A nanobody against a Dabb family protein

The target was a Dabb family protein from Pseudomonadota, and the sequence used may be one domain of it. The site was largely helical, with loop residues at its edges.

Target sequence: MVSKKALTLAFAAALFAQAAQADIQHIVVVKYQANTDAGTKADIAKRFLALKDVAKRDGQPYIVSITGGRAISKEGFDQQLEQAFIVTFKNAADRDYFVGKPYRNTMDPDHLALATIVEPLLHRDVDGKVTGLFVFDFNDGAER

The starting binder, a nanobody (VHH) of 112 residues: EVQLVESGGGLVQAGGSLRLSCVASGITSDELNTAWYRQPPGNERDWVATIVDGKPYLADSVKGRFTVSRDNAKNTLYLQMNSLEPEDTATYYCWDRINSIWGQGTLVTVSS

In silico complex, binder last:
């Protein structure tokens, strides 16, 4: 017979497992086409960082934080990428709203406006394939 | 096949106005995301304006002088350019994000 204390402990453990959620880190790193104006790159960074306050979902801010800046490493391992941004969401639904496809058909309209500014300026190879965009998402603390 | 055609460019005196049009054809319009860019002589292409969900976005260099609008029924993006300055001289391009295509461009020349 399972004791009342053993049953209570199992119930509490299940509730803890359901309550645990990890933030999502959405990493974006870009390289621009050669001779892209430095003022344009700075304006893009300004507009990207401003999304934290500007972007709304159902009238409410939903981005936990954005940090970002220019590449500064001299180690030679940054693949000549130029700007990086880390966007933090509290859950997958907010990340999906921000990103749009493949998760949703539409993306956050303020993010879409920024994408319209950035995408034609991204570095491309000789075949026209975008090579100046790196995106990587992970769940904060998912390995614990 | 999706195509973009700009029109409305020309020669204008400083302080004057022009209205550019970008007509999109071959688009099934469930999502239109087109933008105005310009390429001054001897320089790189720069972003000018876009409109998303009725909200305009303008480069700082043209705020207060240019406005952007869209007629979704005609698949047409407009750029109203007022108080033109010689530094506004450029070939103006429309770019469609969905299909990653450019129009042919329309030349705007602003004389002093």
């Amino acid at each position: 017979m399972v004791s009342k204390k053993a049953l209570t402990l199992a119930f509490a453990a299940a509730l803890f497992a359901q309550a645990a959620q990890a933030d999502i880190q959405h990493i974006v790193v870009v390289k621009y086409q050669a001779n892209t104006d430095a003022g344009t790159k700075a304006d893009i960074a300004k507009r990207f960082l401003a999304l934290k306050d500007v972007a709304k979902r159902d009238g409410q801010p939903y981005i936990v934080s954005i940090t970002g800046g220019r590449a500064i490493s001299k180690e030679g391992f940054d693949q000549q990428l130029e700007q990086a941004f880390i966007v933090t969401f509290k859950n997958a639904a907010d990340r999906d709203y921000f990103v749009g496809k493949p998760y949703r058909n539409t993306m956050d309209p303020d993010h879409l406006a920024l994408a319209t500014i950035v995408e034609p300026l991204l570095h491309r190879d000789v075949d026209g394939k975008v090579t100046g965009l790196f995106v990587f998402d992970f769940n904060d603390g998912a390995e614990r | 096949e999706v195509q973009l055609v700009e029109s409305g460019g020309g020669l204008v005196q400083a302080g004057g106005s022009l209205r550019l049009s970008c007509v999109a054809s071959g688009i099934t319009s469930d999502e239109l995301n087109t933008a105005w860019y310009r390429q001054p002589p001897g320089n790189e292409r720069d972003w000018v304006a876009t409109i998303v969900d009725g909200k305009p976005y303008l480069a700082d260099s043209v705020k207060g002088r240019f406005t952007v609008s869209r007629d979704n029924a005609k698949n047409t993006l407009y750029l109203q350019m007022n108080s033109l300055e010689p530094e506004d001289t450029a070939t103006y391009y429309c770019w469609d994000r969905i299909n990653s295509i450019w129009g042919q461009g329309t030349l705007v020349t602003v004389s002093s």

Numbering runs sequentially along each chain and follows no antibody scheme. No affinity was measured, and every structure and outcome here is a computed prediction.

Most starting contacts fell on the target's helical stretch from P109 to P120. The binder's N33, V52, K55 and Y57 covered its early part, while Y37, W95, R97 and W102 met the later part. The binder's W47, L58 and D60 gathered around target R47. Each candidate was compared with the baseline, meaning the best design up to that point.

The first candidate, W95→L, was predicted to make binding much weaker. This CDR3 tryptophan had rested against target T116, E119 and P120, and with leucine the binder could no longer be placed reliably. Leucine is hydrophobic too, but probably lacked the broad, flat surface needed to span those residues.

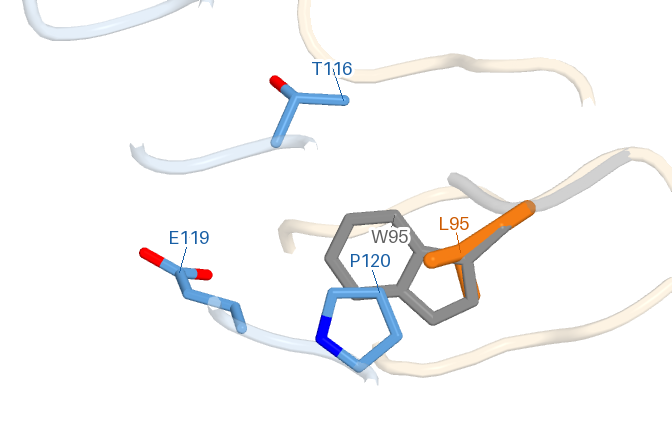
W95→L overlaid on the earlier pose near target T116, E119 and P120, with the old side chain gray, the new one orange and target residues blue. Dashes in these pictures mark polar contacts in a single prediction; some don't hold up in repeat predictions, and the text doesn't count them.

In CDR2, V52→F lowered predicted binding sharply. The valine had nestled against target P109, L112 and A113, whereas the phenylalanine variant gave no trustworthy complex. That nonpolar patch may have had room for a compact side chain but not for an aromatic ring.

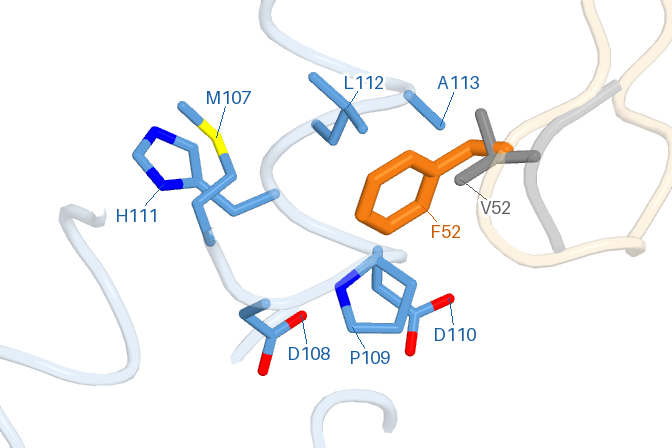
V52→F overlaid on the earlier pose, with target residues M107 through A113.

Swapped into the baseline, W95→I severely impaired modelled binding. As with leucine, no dependable pose emerged to replace the tryptophan's contacts with target T116, E119 and P120. Moving the branch point did not help, which suggested that the size and shape of the indole mattered beyond its hydrophobicity.

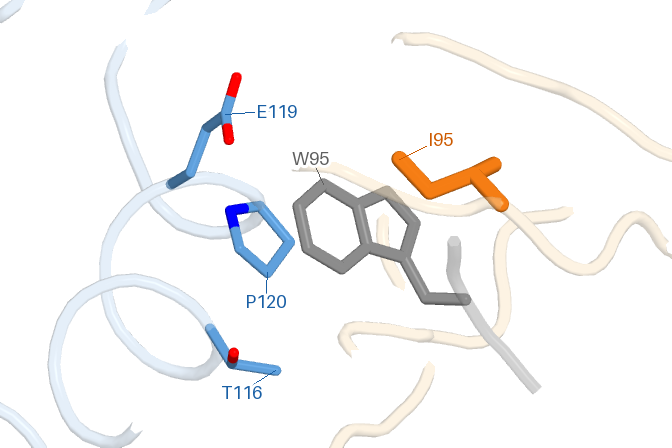
W95→I with target T116, E119 and P120.

As for N33→H in CDR1, predicted binding was essentially unaffected. The asparagine had touched target L112 and hydrogen-bonded to T116, and histidine kept only the L112 contact. The hydrogen bond therefore seemed to contribute little. The starting design remained the baseline.

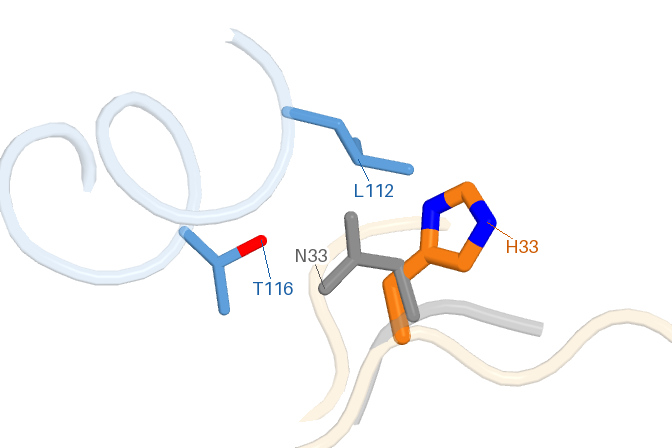
N33→H with target L112 and T116.

With E31→D/A59→G, the binder was expected to bind about as tightly as before. CDR1 position 31 had no lasting target contact with either acid. In CDR2, A59 had grazed target R47, and glycine grazed both D43 and R47. Elsewhere, the binder's Y37 gained contact with target L121, its D46 came near the like-charged target D37, and its N33 lost the hydrogen bond to T116. These shifts may have been minor or may have cancelled, and neither mutation was kept.

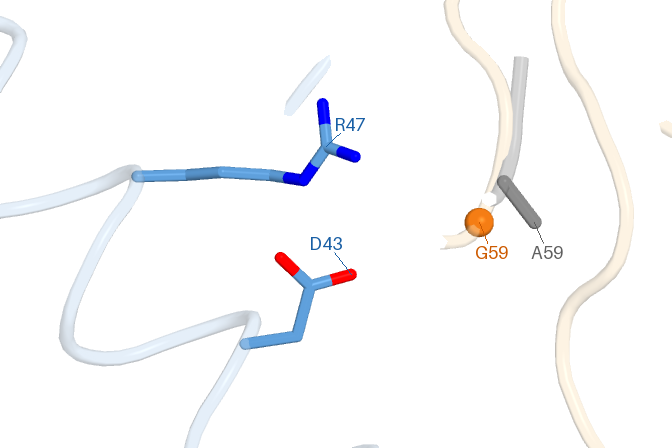
A59→G with target D43 and R47.

When A35→L was applied to the binder, predicted binding went down steeply. This CDR1 alanine had only brushed target T116, yet the leucine variant had no convincing bound arrangement. A light contact need not mean spare room, and the larger side chain plausibly crowded the target helix or neighbouring binder residues.

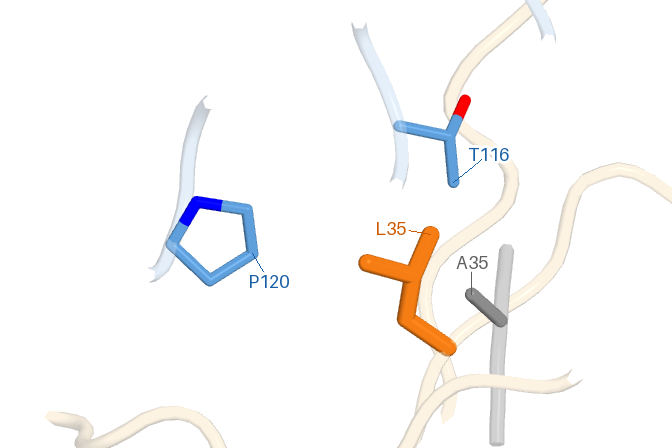
A35→L with target T116 and P120.

The pair L32→F/S100→D made predicted binding stronger. CDR1 position 32 held no steady contact before or after. In CDR3, the serine had also been unengaged, but aspartate formed a salt bridge with R124 in a target loop. The binder's T50 also began to pack against and hydrogen-bond to target T116, while N33 gave up its bond to that residue. The new charge pair was the most obvious explanation, although this candidate could not separate the two mutations. Both entered the baseline.

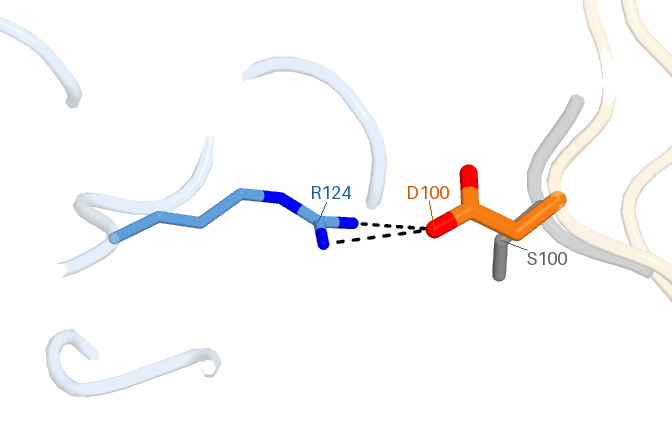
S100→D with target R124.

On that new baseline, D100→H lowered predicted binding. The salt bridge to target R124 disappeared, leaving histidine in only glancing contact with E119. The binder's R97 picked up contact with target T116, but T50 lost its hydrogen bond there. Since F32 was still present, the decline supported a contribution from the aspartate itself, probably through its negative charge.

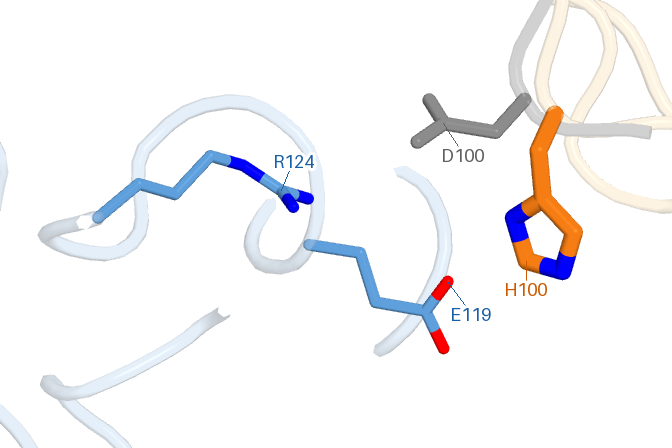
D100→H with target E119 and R124.

Introducing W95→H greatly impaired modelled binding. In this baseline the tryptophan lay against target T116 and P120, and with histidine the position of the binder became uncertain. A smaller, more polar aromatic ring thus served no better than the aliphatic replacements, consistent with a need for the full surface of the indole.

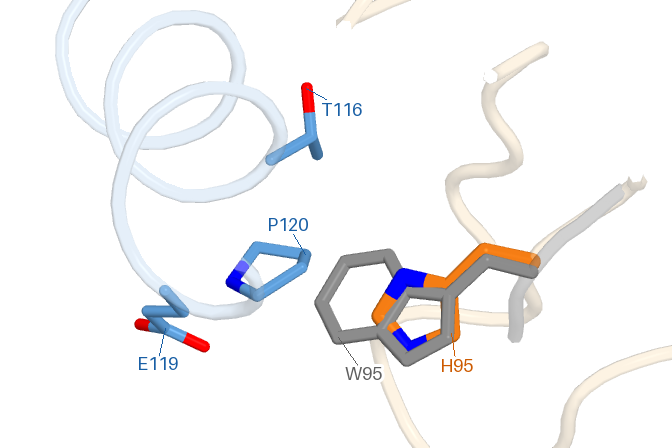
W95→H overlaid on the earlier pose, with target T116, E119 and P120.

In the case of R97→W in CDR3, predicted binding suffered heavily. Arginine had done two jobs, lying along target L112, A115 and E119 while forming a salt bridge with E119. Tryptophan touched only L112 and T116. The binder also lost the contact between N33 and target L112, and the bridge between D100 and target R124. A rigid, neutral ring apparently could not substitute for a flexible chain with a positive tip, and may have displaced its neighbours too.

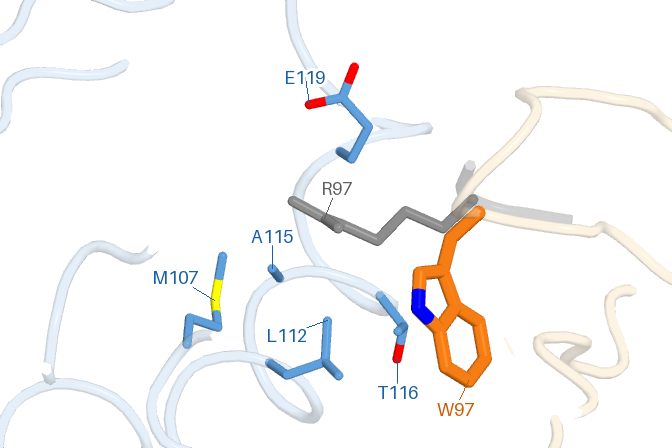
R97→W with target M107, L112, A115, T116 and E119.

With N33→H, now tried alongside F32 and D100, the binder was expected to bind roughly as tightly as the baseline. Asparagine and histidine both met target L112, although the binder's T50 no longer packed against T116. Histidine appeared tolerable in both backgrounds without offering an advantage, and N33 stayed.

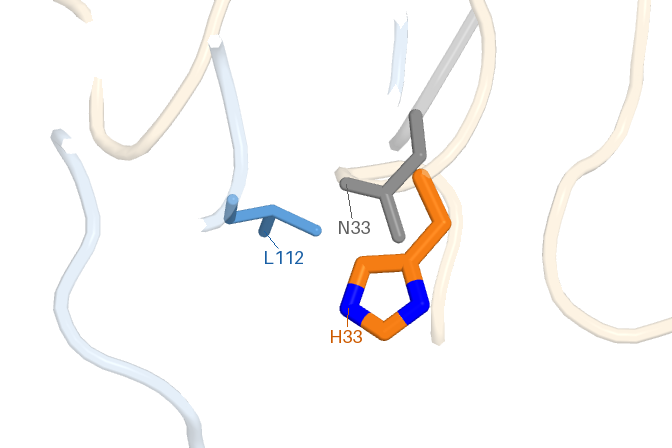
N33→H with target L112.

Once D100→W was applied, modelled binding went down. Tryptophan leaned on target E119 and R124 but could not supply the salt bridge, and the binder's T50 lost both its packing and its hydrogen bond with target T116. Together with the histidine result, this suggested that a complementary charge was worth more here than added surface, though both replacements also disturbed T50.

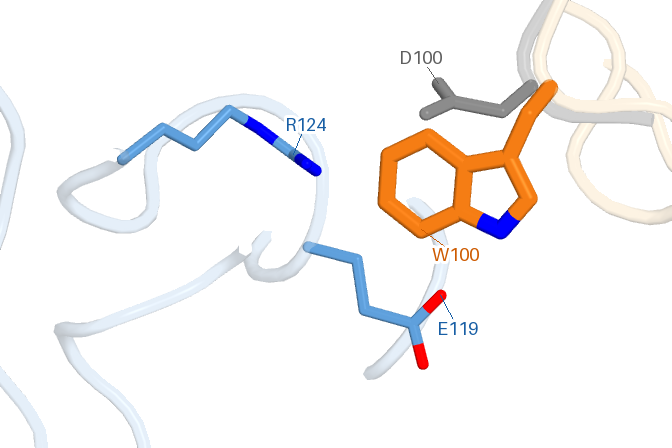
D100→W with target E119 and R124.

The CDR2 mutation L58→Y was predicted to make binding stronger. Both residues hydrogen-bonded to target R47 through their backbone, so the tyrosine side chain added no evident contact. The only other change was that the binder's D60 lost its salt bridge with target K46. The contacts did not explain the gain, but Y58 joined the baseline.

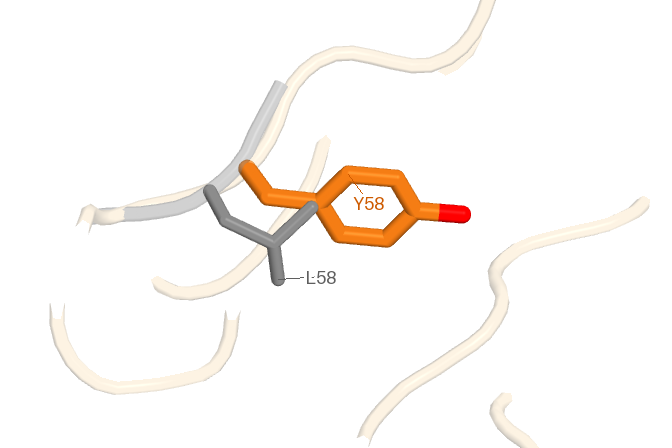
L58→Y, with no target residue near enough to be drawn.

Next, N33→Y/V52→P lowered predicted binding drastically. N33 had by then been just skimming target L112, while V52 still sat against P109, L112 and A113. The double mutant could not be docked with any confidence. Tyrosine may have been too bulky, or proline may have distorted CDR2, but neither was tested alone, so the loss could not be assigned.

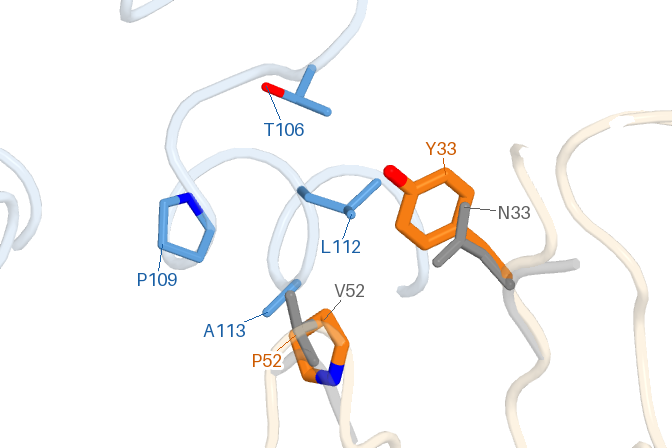
N33→Y/V52→P overlaid on the earlier pose, with target T106, P109, L112 and A113.

Added to the baseline, D53→E/I98→N boosted modelled binding. In CDR2, aspartate had scarcely reached target P109, whereas glutamate, longer by one methylene, settled against it. CDR3 position 98 had no persistent contact as either residue. Better packing on the proline was a reasonable explanation, but an indirect effect of N98 could not be excluded. Both mutations were carried forward.

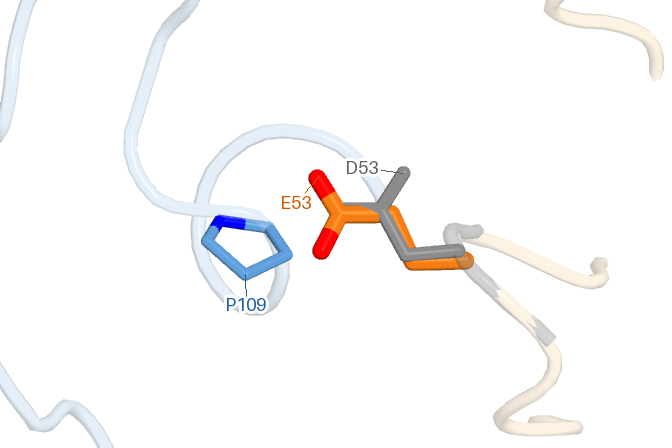
D53→E with target P109.

With respect to K55→I in CDR2, predicted binding suffered. Lysine had formed a salt bridge with target D110, while isoleucine found no stable partner, and the binder's T50 lost contact with target A113. A shorter, uncharged side chain was probably a poor match for this acidic spot, and K55 was retained.

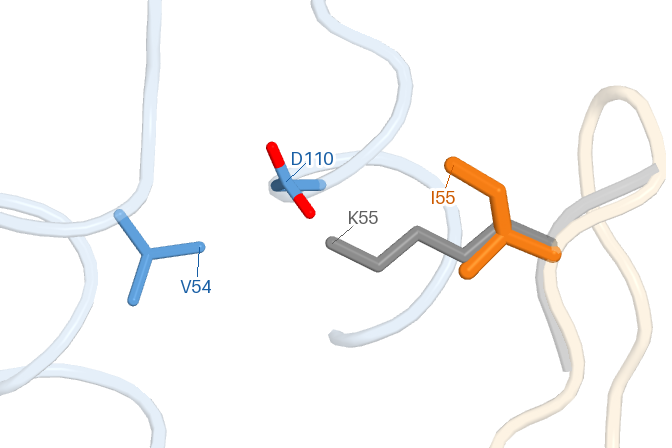
K55→I with target V54 and D110.

The best design overall combined L32→F/D53→E/L58→Y/I98→N/S100→D. It was predicted to bind far better than the starting nanobody, and its interface was modelled with confidence.

Final sequence: EVQLVESGGGLVQAGGSLRLSCVASGITSDEFNTAWYRQPPGNERDWVATIVEGKPYYADSVKGRFTVSRDNAKNTLYLQMNSLEPEDTATYYCWDRNNDIWGQGTLVTVSS

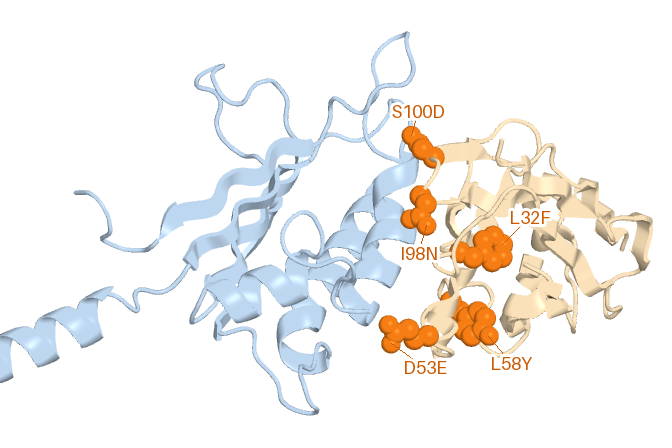
The final complex, with the target pale blue, the binder pale orange and side chains that differ from the start as orange spheres.

Taken together, the predictions favored a close fit along the target's P109 to P120 stretch. The binder needed the large aromatic W95 over target T116, E119 and P120, and did best with compact V52 against P109, L112 and A113 and a small residue at position 35. Around that core they favored three charge pairs: binder K55 with target D110, R97 with E119, and D100 with R124. Y58 was also preferred, for unclear reasons, while F32, E53 and N98 were supported only as members of paired mutations. Position 33 accepted asparagine or histidine.

The final model also had the binder's Y37 hydrogen-bonded to the backbone of target T116 and I117, T50 to T116, and Y57 to D110. Binder W47 lay against target R47 and I117, D60 paired with R47, and W102 covered P120. None of these binder positions was mutated, so their importance remained untested. The predictions argued against shrinking W95, adding bulk at positions 35 or 52, combining Y33 with P52, and trading any of the three tested charged residues for a neutral side chain.